**Design review: an antibody Fv against a winged helix-turn-helix regulator**

The target is a winged helix-turn-helix transcriptional regulator from Halobacteria, a member of a family best known for binding DNA. The effects described here are computed from modeled structures, and none has been tested by experiment.

Target sequence: MNDGPEVAALAAVLEDDCARTILVATREDALSVSELADACGVSEPTVYRRLETLRERDLIEERTRFDADGHHHGVFTASVERVAFRIAADGVDVEIARRSSMADRFTDIVEGL

Starting design, heavy chain (HC) then light chain (LC): VH: EVQLLESGGDLIQPGGSLRLSCAASGVTISTYSMSWVRQAPGKGLEWVSIIYTEGQTFYADSVKGRFTISRDNSKNTLYLQMHSLRAEDTAVYYCARGSIGYIMDVWGKGTTVTVSS VL: DIVMTQSPSFLSASVGDRVTITCRASQGVDMYLAWYQQKPGKAPKLLIQAASVLASGVPSRFSGSGSGTEFTLTISSLQPEDFATYYCQQSGKLPLTFGQGTKVEIK

Backbone model:
């Protein structure tokens, strides 16, 4: 049973325009911080702050890209499919449906669906 | 409350081998990059090794070929296998969880490795 | 390897002072820079990420600025608990590298 603090924290995250833009933009594409800054129309440090909040809630997943010169950077994909708020007799609760990562989905198919 | 707890540091002779462990709680370490960082007595911080969420590993040149980073996802534990230890490997070894941008936002309290004859 | 050079290496200050520490990278690291605080016998603690983003729970008297090769950590009004060693670290290129540290001591 979720209580009010968890519900309020998640609602506050989704109230933020940049956080929603990040989740939508990364639904089907893995995007870098610079690409997300462009999509949100904000600075890269601002995107870092939003990504940290989303990651604390397990709403986004980071993967790493490498180049030949030793540079590395993160790319991000949404790990949430649906957030549902329900008004029940004992209060408000929230349910999160999470997406499988592509690696996890491939593993599930191979190992015994 | 994420916690990292290192263990396995010891006094060992040059040429010896040692395995460090980092037990994690409050976090699933397979979803983060994880690093080992060491600090020799009276010296600064030196990055040693990283393992990424996809399992790729990288090492500082000073330890390459002698140290192996790994993790056991079922035990939520990070490891550093050390071989061919040298006096210059003497340090406190920290495990650290990587934040976005591969910055270390959670650190263990460290385990001490002393390599001495 | 990207060499990170901090200035000064040692600093003596009083409670209430404004403290500025600089970090210079031998190559551009964009905004991929962190600052850590370390007290004797303790593990490092993250203060700043992405050059200017304050880590969770860090007091607002800490701030970071800069990009590329030049970075600054500022403590606007030094408190007793701020006497420590401070490290910068670049995270844009492997190997990850730290500055040599700046020890801030009580005057």
């Amino acid at each position: 049973m979720n209580d009010g603090p968890e519900v309020a924290a998640l609602a506050a995250v989704l109230e933020d325009d940049c956080a929603r833009t990040i989740l939508v933009a990364t639904r089907e594409d893995a995007l870098s911080v610079s690409e997300l800054a462009d999509a949100c129309g904000v600075s890269e440090p601002t995107v870092y702050r939003r990504l940290e909040t989303l990651r604390e809630r397990d709403l986004i997943e980071e993967r790493t890209r490498f180049d030949a010169d030793g540079h590395h950077h993160g790319v991000f994909t949404a790990s949430v499919e649906r957030v549902a708020f329900r008004i029940a007799a004992d209060g408000v609760d929230v349910e999160i449906a999470r997406r499988s990562s592509m690696a996890d989905r491939f593993t599930d198919i191979v190992e015994g669906l | 409350e994420v916690q990292l707890l290192e263990s396995g540091g010891d006094l060992i002779q040059p040429g010896g081998s040692l395995r460090l462990s980092c037990a994690a709680s409050g976090v699933t370490i397979s979803t983060y990059s994880m690093s080992w960082v060491r600090q020799a007595p009276g010296k600064g911080l030196e990055w040693v090794s990283i393992i990424y969420t996809e399992g790729q590993t990288f090492y500082a040149d000073s330890v390459k070929g002698r140290f192996t980073i790994s993790r056991d996802n079922s035990k939520n534990t990070l490891y550093l296998q050390m071989h061919s230890l040298r006096a210059e490997d003497t340090a406190v070894y920290y495990c650290a969880r990587g934040s976005i941008g591969y910055i270390m936002d959670v650190w263990g309290k460290g385990t001490t490795v002393t390599v001495s004859s | 390897d990207i060499v990170m050079t901090q200035s000064p290496s040692f600093l003596s200050a009083s409670v209430g002072d404004r403290v500025t520490i600089t970090c210079r990278a031998s190559q551009g690291v964009d905004m991929y820079l962190a600052w850590y605080q370390q007290k004797p016998g303790k593990a490092p603690k993250l203060l700043i990420q992405a050059a200017s983003v304050l880590a969770s729970g860090v007091p607002s008297r800490f701030s970071g600025s800069g990009s590329g090769t030049e970075f600054t950590l500022t403590i606007s009004s030094l408190q007793p608990e701020d006497f420590a060693t401070y490290y910068c670290q670049q995270s844009g290129k492997l190997p990850l590298t730290f500055g040599q540290g700046t020890k801030v001591e009580i005057k």

Residues marked HC or LC belong to the binder and are numbered sequentially along each chain; the others belong to the target. In the starting model the HC covers the target's strands and one helix. HC Ile100 sits among target Tyr48, Leu51, Glu52, Arg55 and Phe76, while HC Tyr102 hydrogen-bonds Glu62 and Thr64 and packs against His72 and His73. In CDR-H2, HC Tyr52, Glu54, Gln56 and Phe58 line the strand around Thr64 and Phe66. The LC reaches target helix residues Glu44, Pro45, Tyr48 and Arg49 through Met31, Ala50 and Val53, and its CDR-L3 backbone hydrogen-bonds target His72 and Gly70.

1. The first mutant carries two HC mutations: arginine in place of Gln56, which packs on target Phe66, and leucine in place of Gly101, which makes only slight contact with Tyr48 and Glu62. The predicted effect is positive, and this mutant becomes the current lead. Arg56 still lies on Phe66, while Leu101 now packs on Tyr48. The likely gain is the nonpolar surface that glycine lacks, though the two mutations are not separated.

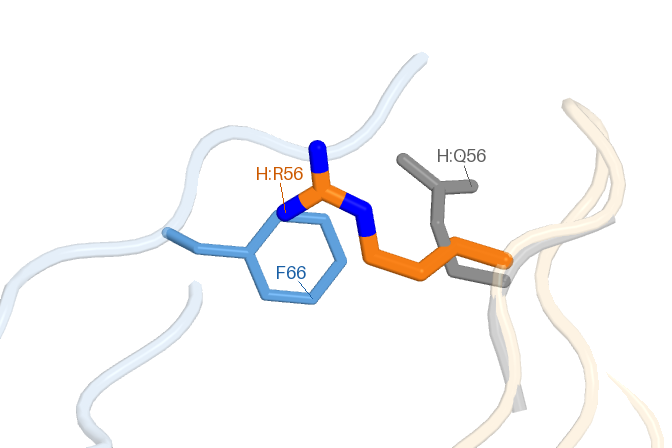
HC arginine in place of Gln56, near target Phe66, with the old side chain gray, the new one orange and target residues blue. These views use one predicted model apiece and draw its polar contacts as dashes; some don't hold up in repeat predictions, and the text doesn't count them.

2. The next mutant has glutamine in place of HC Glu54, whose side chain hydrogen-bonds the backbone of target Thr64. It ranks higher than the current lead and replaces it. Gln54 keeps that hydrogen bond and also packs on Thr64. As this is a single mutation, the gain belongs to it; a neutral side chain of similar size seems to suit this spot better than an acid.

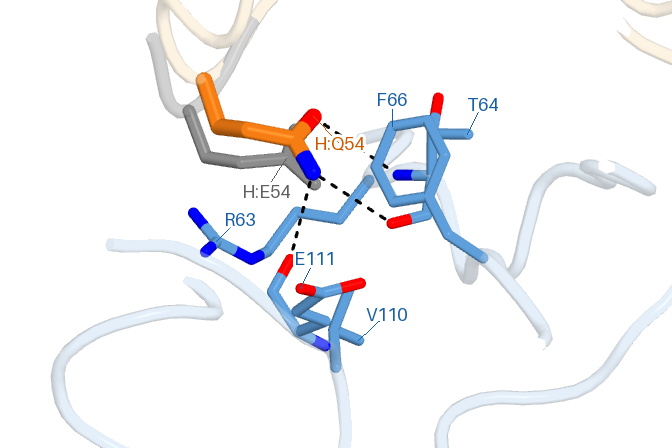
HC glutamine in place of Glu54, with target Arg63, Thr64 and Phe66 among the residues drawn.

3. Here glutamate replaces HC Tyr102 and glycine replaces LC Ser91. The tyrosine hydrogen-bonds target Glu62, Thr64 and the backbone of Gly74, and packs on Thr64, His72 and His73; the serine's backbone hydrogen-bonds His72. The calculation strongly disfavors this pair, and the lead stays. Glu102 keeps only packing on His72, and Gly91 hardly meets that histidine. An acid near target Glu62 probably adds repulsion as well as losing the aromatic ring, but the share due to Gly91 is unknown.

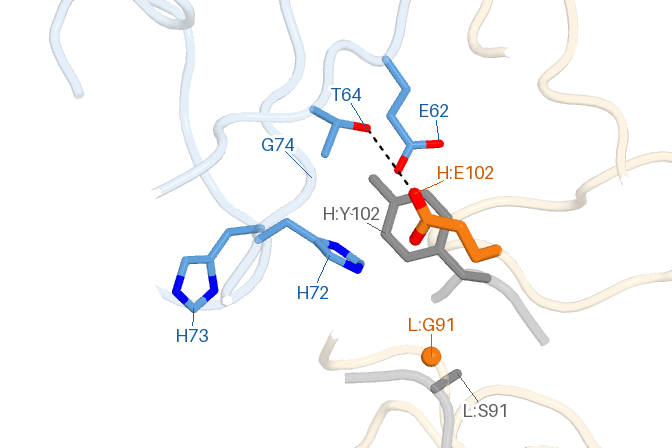
HC glutamate in place of Tyr102 and LC glycine in place of Ser91, near target Glu62, Thr64, His72, His73 and Gly74.

4. This mutant places arginine at two sites: in place of HC Ile100, which packs on target Tyr48, Leu51, Glu52, Arg55 and Phe76, and in place of LC Met31, which packs on Val33 and Glu44. It is predicted to bind much worse, so the lead is unchanged. The model cannot place either arginine reliably, so no new contacts can be read. A likely problem is a positive charge entering the largely nonpolar HC Ile100 site, close to target Arg55.

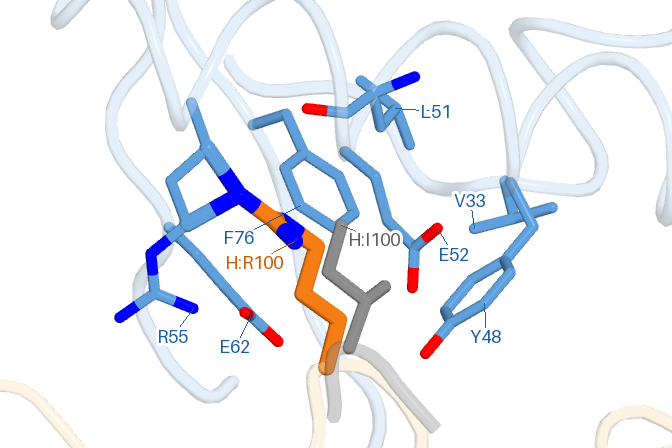
HC arginine in place of Ile100, with target Tyr48, Leu51, Glu52, Arg55 and Phe76 among the residues drawn.

5. Two HC mutations come next: methionine in place of Phe58, which packs on target Phe66, and threonine in place of Tyr102, with its hydrogen bonds to Glu62, Thr64 and the Gly74 backbone. By the model this mutant is less likely to bind, and the lead stands. Met58 holds no steady contact, and Thr102 only grazes His72. Both replacements give up an aromatic ring, and threonine is probably too small to cover what tyrosine covers.

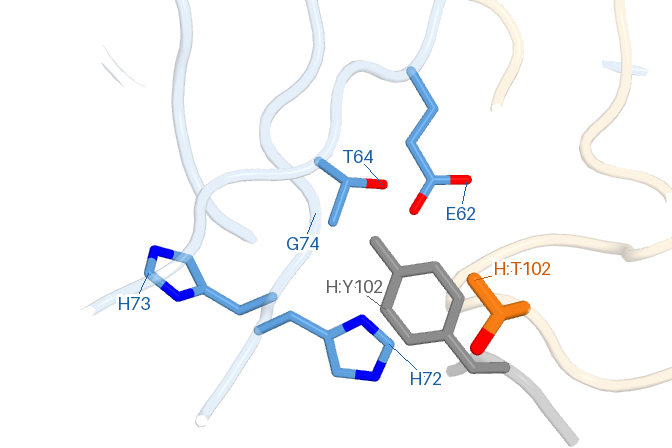
HC threonine in place of Tyr102, near target Glu62, Thr64, His72, His73 and Gly74.

6. Methionine now takes the place of HC Arg56, which packs on target Phe66, and phenylalanine the place of LC Leu96, which lies at the edge of His72. The mutant ranks lower, and the lead is kept. Met56 still packs on Phe66, and Phe96 gains packing on His72. Meanwhile HC Tyr102 loses its hydrogen bond to Glu62 but gains one to the backbone of His73. These contacts do not clearly explain the drop.

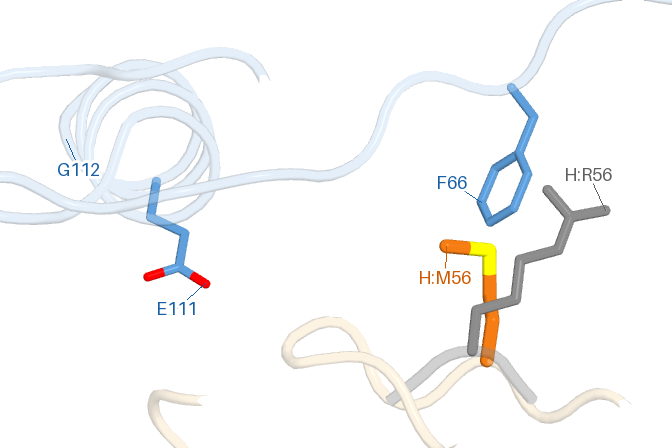
HC methionine in place of Arg56, with target Phe66, Glu111 and Gly112.

7. This HC pair is aspartate in place of Thr31, which makes slight contact with target Arg55, and histidine in place of Tyr102, which bonds to Glu62, Thr64 and the Gly74 backbone. The predicted effect is strongly negative, and the lead remains. The backbone of Asp31 now hydrogen-bonds Arg55, but His102 keeps only a hydrogen bond to Thr64. The smaller histidine ring probably cannot replace tyrosine's combined packing and bonding, though Asp31 may contribute.

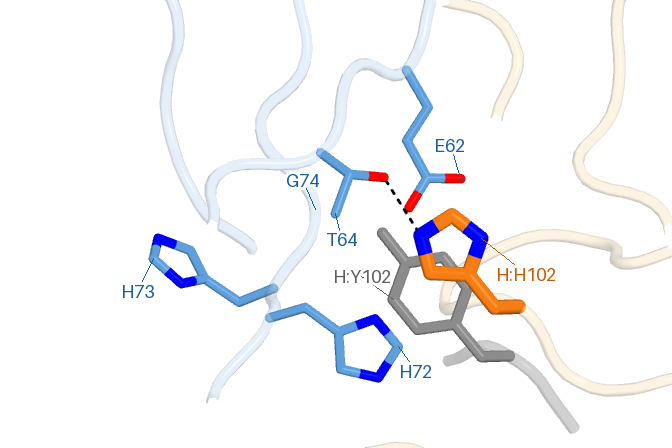
HC histidine in place of Tyr102, near target Glu62, Thr64, His72, His73 and Gly74.

8. Histidine replaces HC Tyr32, which packs on target Arg55, and phenylalanine replaces LC Leu33, which has no steady contact with the target. The calculation favors this mutant, and it becomes the current lead. His32 still packs on Arg55, and Phe33 remains without steady contact. Nearby, the backbone of HC Thr31 gains a hydrogen bond to Arg55, and LC Met31 packs on Pro45. The contacts do not show which mutation helps.

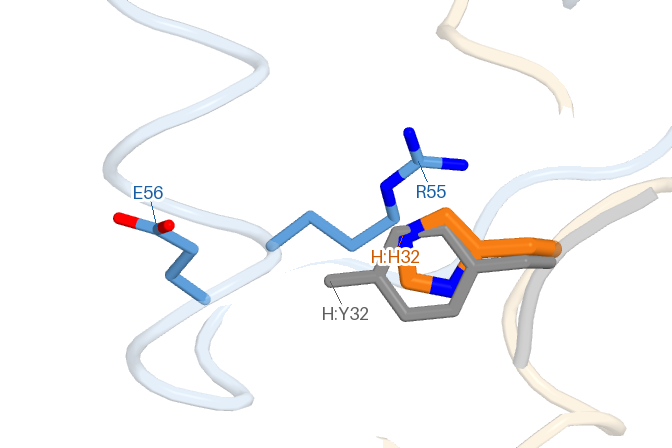
HC histidine in place of Tyr32, near target Arg55 and Glu56.

9. In the HC, methionine replaces Thr31, whose backbone hydrogen-bonds target Arg55, and phenylalanine replaces Tyr52, which packs on Thr64, Phe66 and His72 and hydrogen-bonds His72. This mutant is predicted to bind worse, and the lead holds. Met31 keeps the backbone bond, and Phe52 keeps all the packing but not the hydrogen bond. Losing tyrosine's hydroxyl is the plainest candidate for the drop, though Met31 cannot be ruled out.

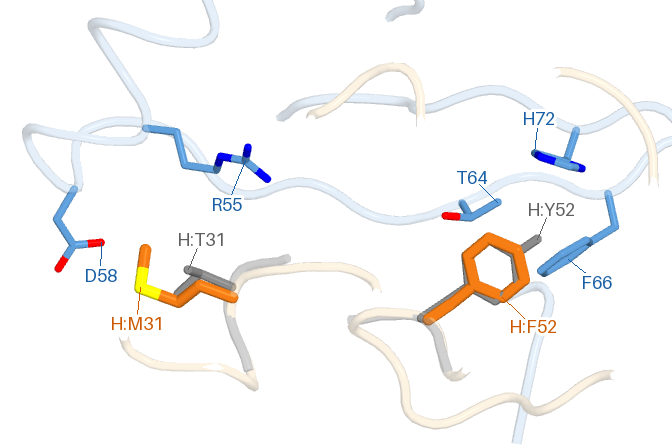
HC phenylalanine in place of Tyr52 and methionine in place of Thr31, with target Arg55, Thr64, Phe66 and His72 among the residues drawn.

10. Lysine takes the place of the same HC Tyr52, with its packing on target Thr64, Phe66 and His72, and isoleucine takes the place of LC Tyr32, which lightly touches His72 and His73. The mutant ranks far lower, leaving the lead in place. Neither new side chain has a position the model trusts. Lysine offers no ring to lie against Phe66, a likely part of the loss.

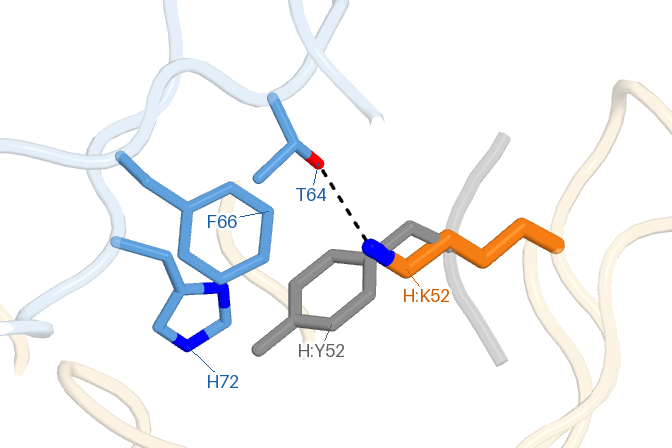
HC lysine in place of Tyr52, near target Thr64, Phe66 and His72.

11. Methionine replaces HC Leu101, which packs on target Tyr48, and alanine replaces LC Ser91, whose backbone hydrogen-bonds His72. By the model, this mutant is less likely to bind than the lead, which stays. Met101 still packs on Tyr48, and Ala91 keeps the backbone bond. With both contacts preserved, the interface offers no clear reason for the result.

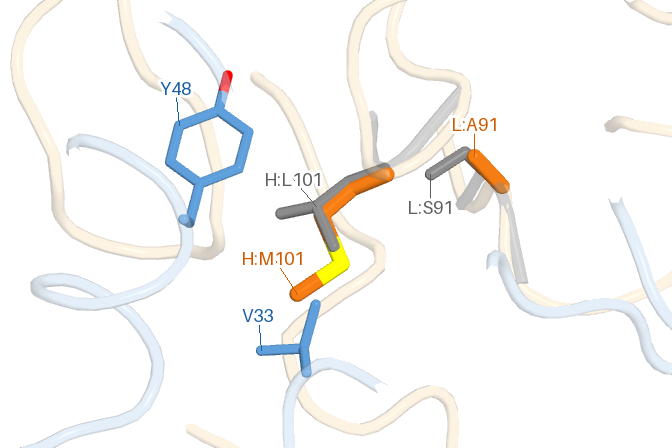
HC methionine in place of Leu101 and LC alanine in place of Ser91, with target Val33 and Tyr48.

12. Both mutations here are in the LC: phenylalanine in place of Tyr32, which grazes target His72 and His73, and aspartate in place of Gly92, which shares a backbone-to-backbone hydrogen bond with His72. The calculation heavily disfavors the pair, and the lead is retained. The whole pose shifts: Phe32 has no steady contact, and Asp92 hydrogen-bonds His71 instead. A side chain where glycine had none may crowd this close backbone pairing.

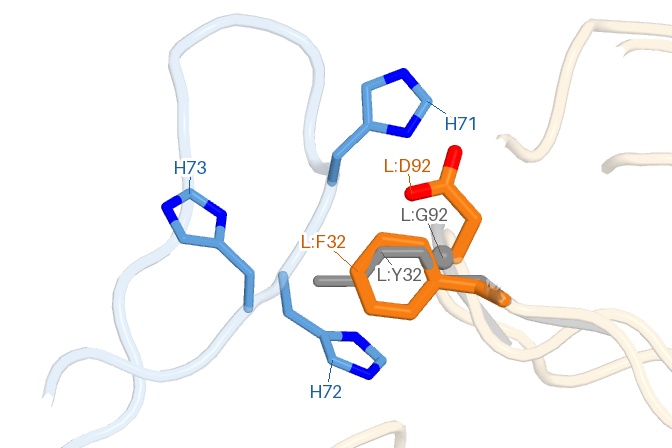
LC aspartate in place of Gly92 and phenylalanine in place of Tyr32, near target His71, His72 and His73.

13. A single mutation puts tryptophan in place of HC Tyr52, which packs on target Thr64, Phe66 and His72 and hydrogen-bonds His72. The predicted effect is strongly negative, and the lead does not change. Trp52 still packs on all three residues but loses the hydrogen bond. Elsewhere, backbone bonds from HC Ile100 to Glu52 and from LC Leu94 to Gly70 disappear. Aromatic packing alone is evidently not enough in the model, and tryptophan's extra bulk may disturb the fit.

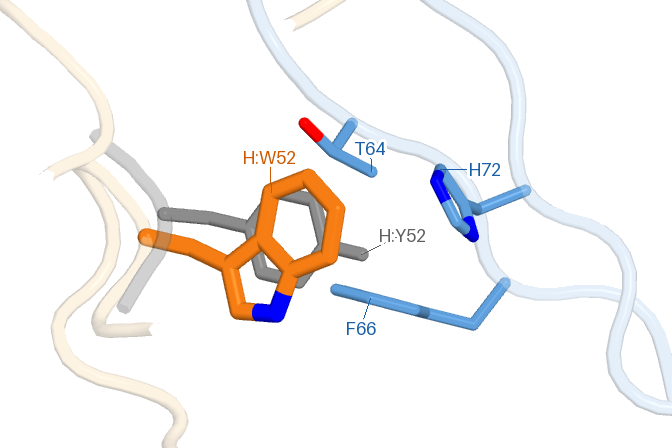
HC tryptophan in place of Tyr52, near target Thr64, Phe66 and His72.

14. Two LC mutations follow: leucine in place of Gln49, which packs on and hydrogen-bonds target Tyr48, and aspartate in place of Val53, which makes slight contact with Arg49. The predicted effect is neutral, so the lead is kept. Leu49 retains the packing but not the hydrogen bond, while Asp53 forms a salt bridge with Arg49. The lost bond and the new charge pairing may roughly cancel.

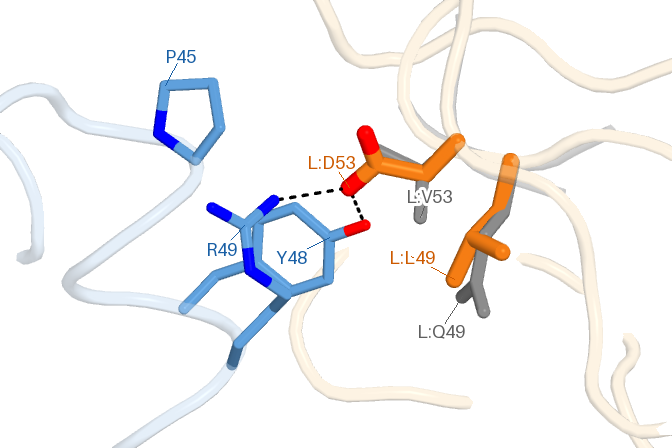
LC leucine in place of Gln49 and aspartate in place of Val53, near target Pro45, Tyr48 and Arg49.

15. This HC pair is methionine in place of Tyr52, with its packing and its hydrogen bond to target His72, and isoleucine in place of Phe58, which packs on Phe66. It is predicted to bind much worse than the lead. Met52 makes only slight contact with Thr64 and Phe66, Ile58 does little more than touch Phe66, and HC Gln54 loses its contacts with Thr64. Removing two aromatic rings probably strips much of the cover from this strand.

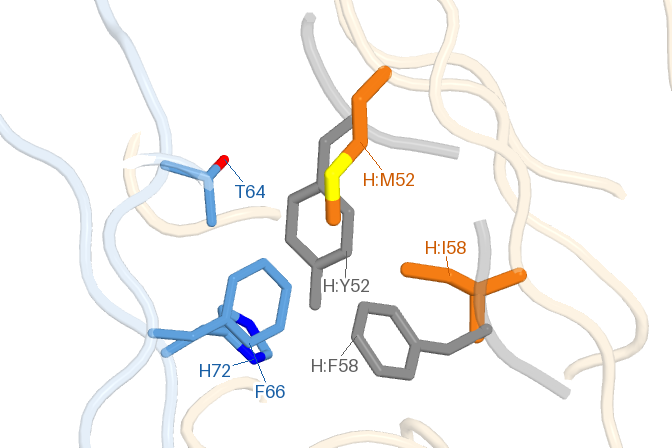
HC methionine in place of Tyr52 and isoleucine in place of Phe58, near target Thr64, Phe66 and His72.

The best design overall is the mutant from paragraph 8, which ranks far above the starting design. It carries His32, Gln54, Arg56 and Leu101 in the HC and Phe33 in the LC.

Final design: VH: EVQLLESGGDLIQPGGSLRLSCAASGVTISTHSMSWVRQAPGKGLEWVSIIYTQGRTFYADSVKGRFTISRDNSKNTLYLQMHSLRAEDTAVYYCARGSILYIMDVWGKGTTVTVSS VL: DIVMTQSPSFLSASVGDRVTITCRASQGVDMYFAWYQQKPGKAPKLLIQAASVLASGVPSRFSGSGSGTEFTLTISSLQPEDFATYYCQQSGKLPLTFGQGTKVEIK

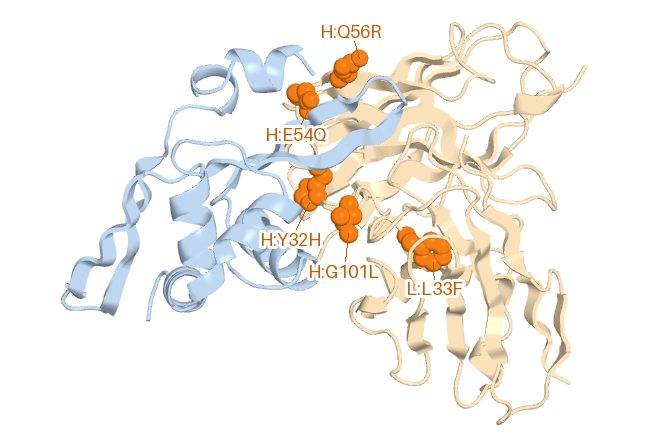
The whole final complex, with the target pale blue, the binder pale orange and the side chains that differ from the start shown as orange spheres.

What this target wants, as far as the predictions go, is an aromatic and hydrogen-bonding HC surface over its strands, with a nonpolar anchor at its helix. At HC 52 they favor tyrosine, which both packs and bonds to target His72; phenylalanine, tryptophan, methionine and lysine all rank lower, and tryptophan does so as a single mutation. HC 102 also favors tyrosine, since glutamate, threonine and histidine all lose most of its contacts, although each was tried alongside another mutation. At HC 58, phenylalanine looks preferable to methionine or isoleucine, with the same caution.

HC 54 favors neutral glutamine over glutamate, the clearest gain from a single mutation. HC 100 appears to want a nonpolar side chain, and arginine is best avoided there. Leucine at HC 101 and arginine at HC 56 belong to the best design, but their separate contributions are unresolved, as are those of HC His32 and LC Phe33. In the LC, the predictions favor keeping Ser91 and Gly92, whose backbones meet target His72, though no mutation there was tested alone. LC 49 and 53 look more tolerant, at least when changed together.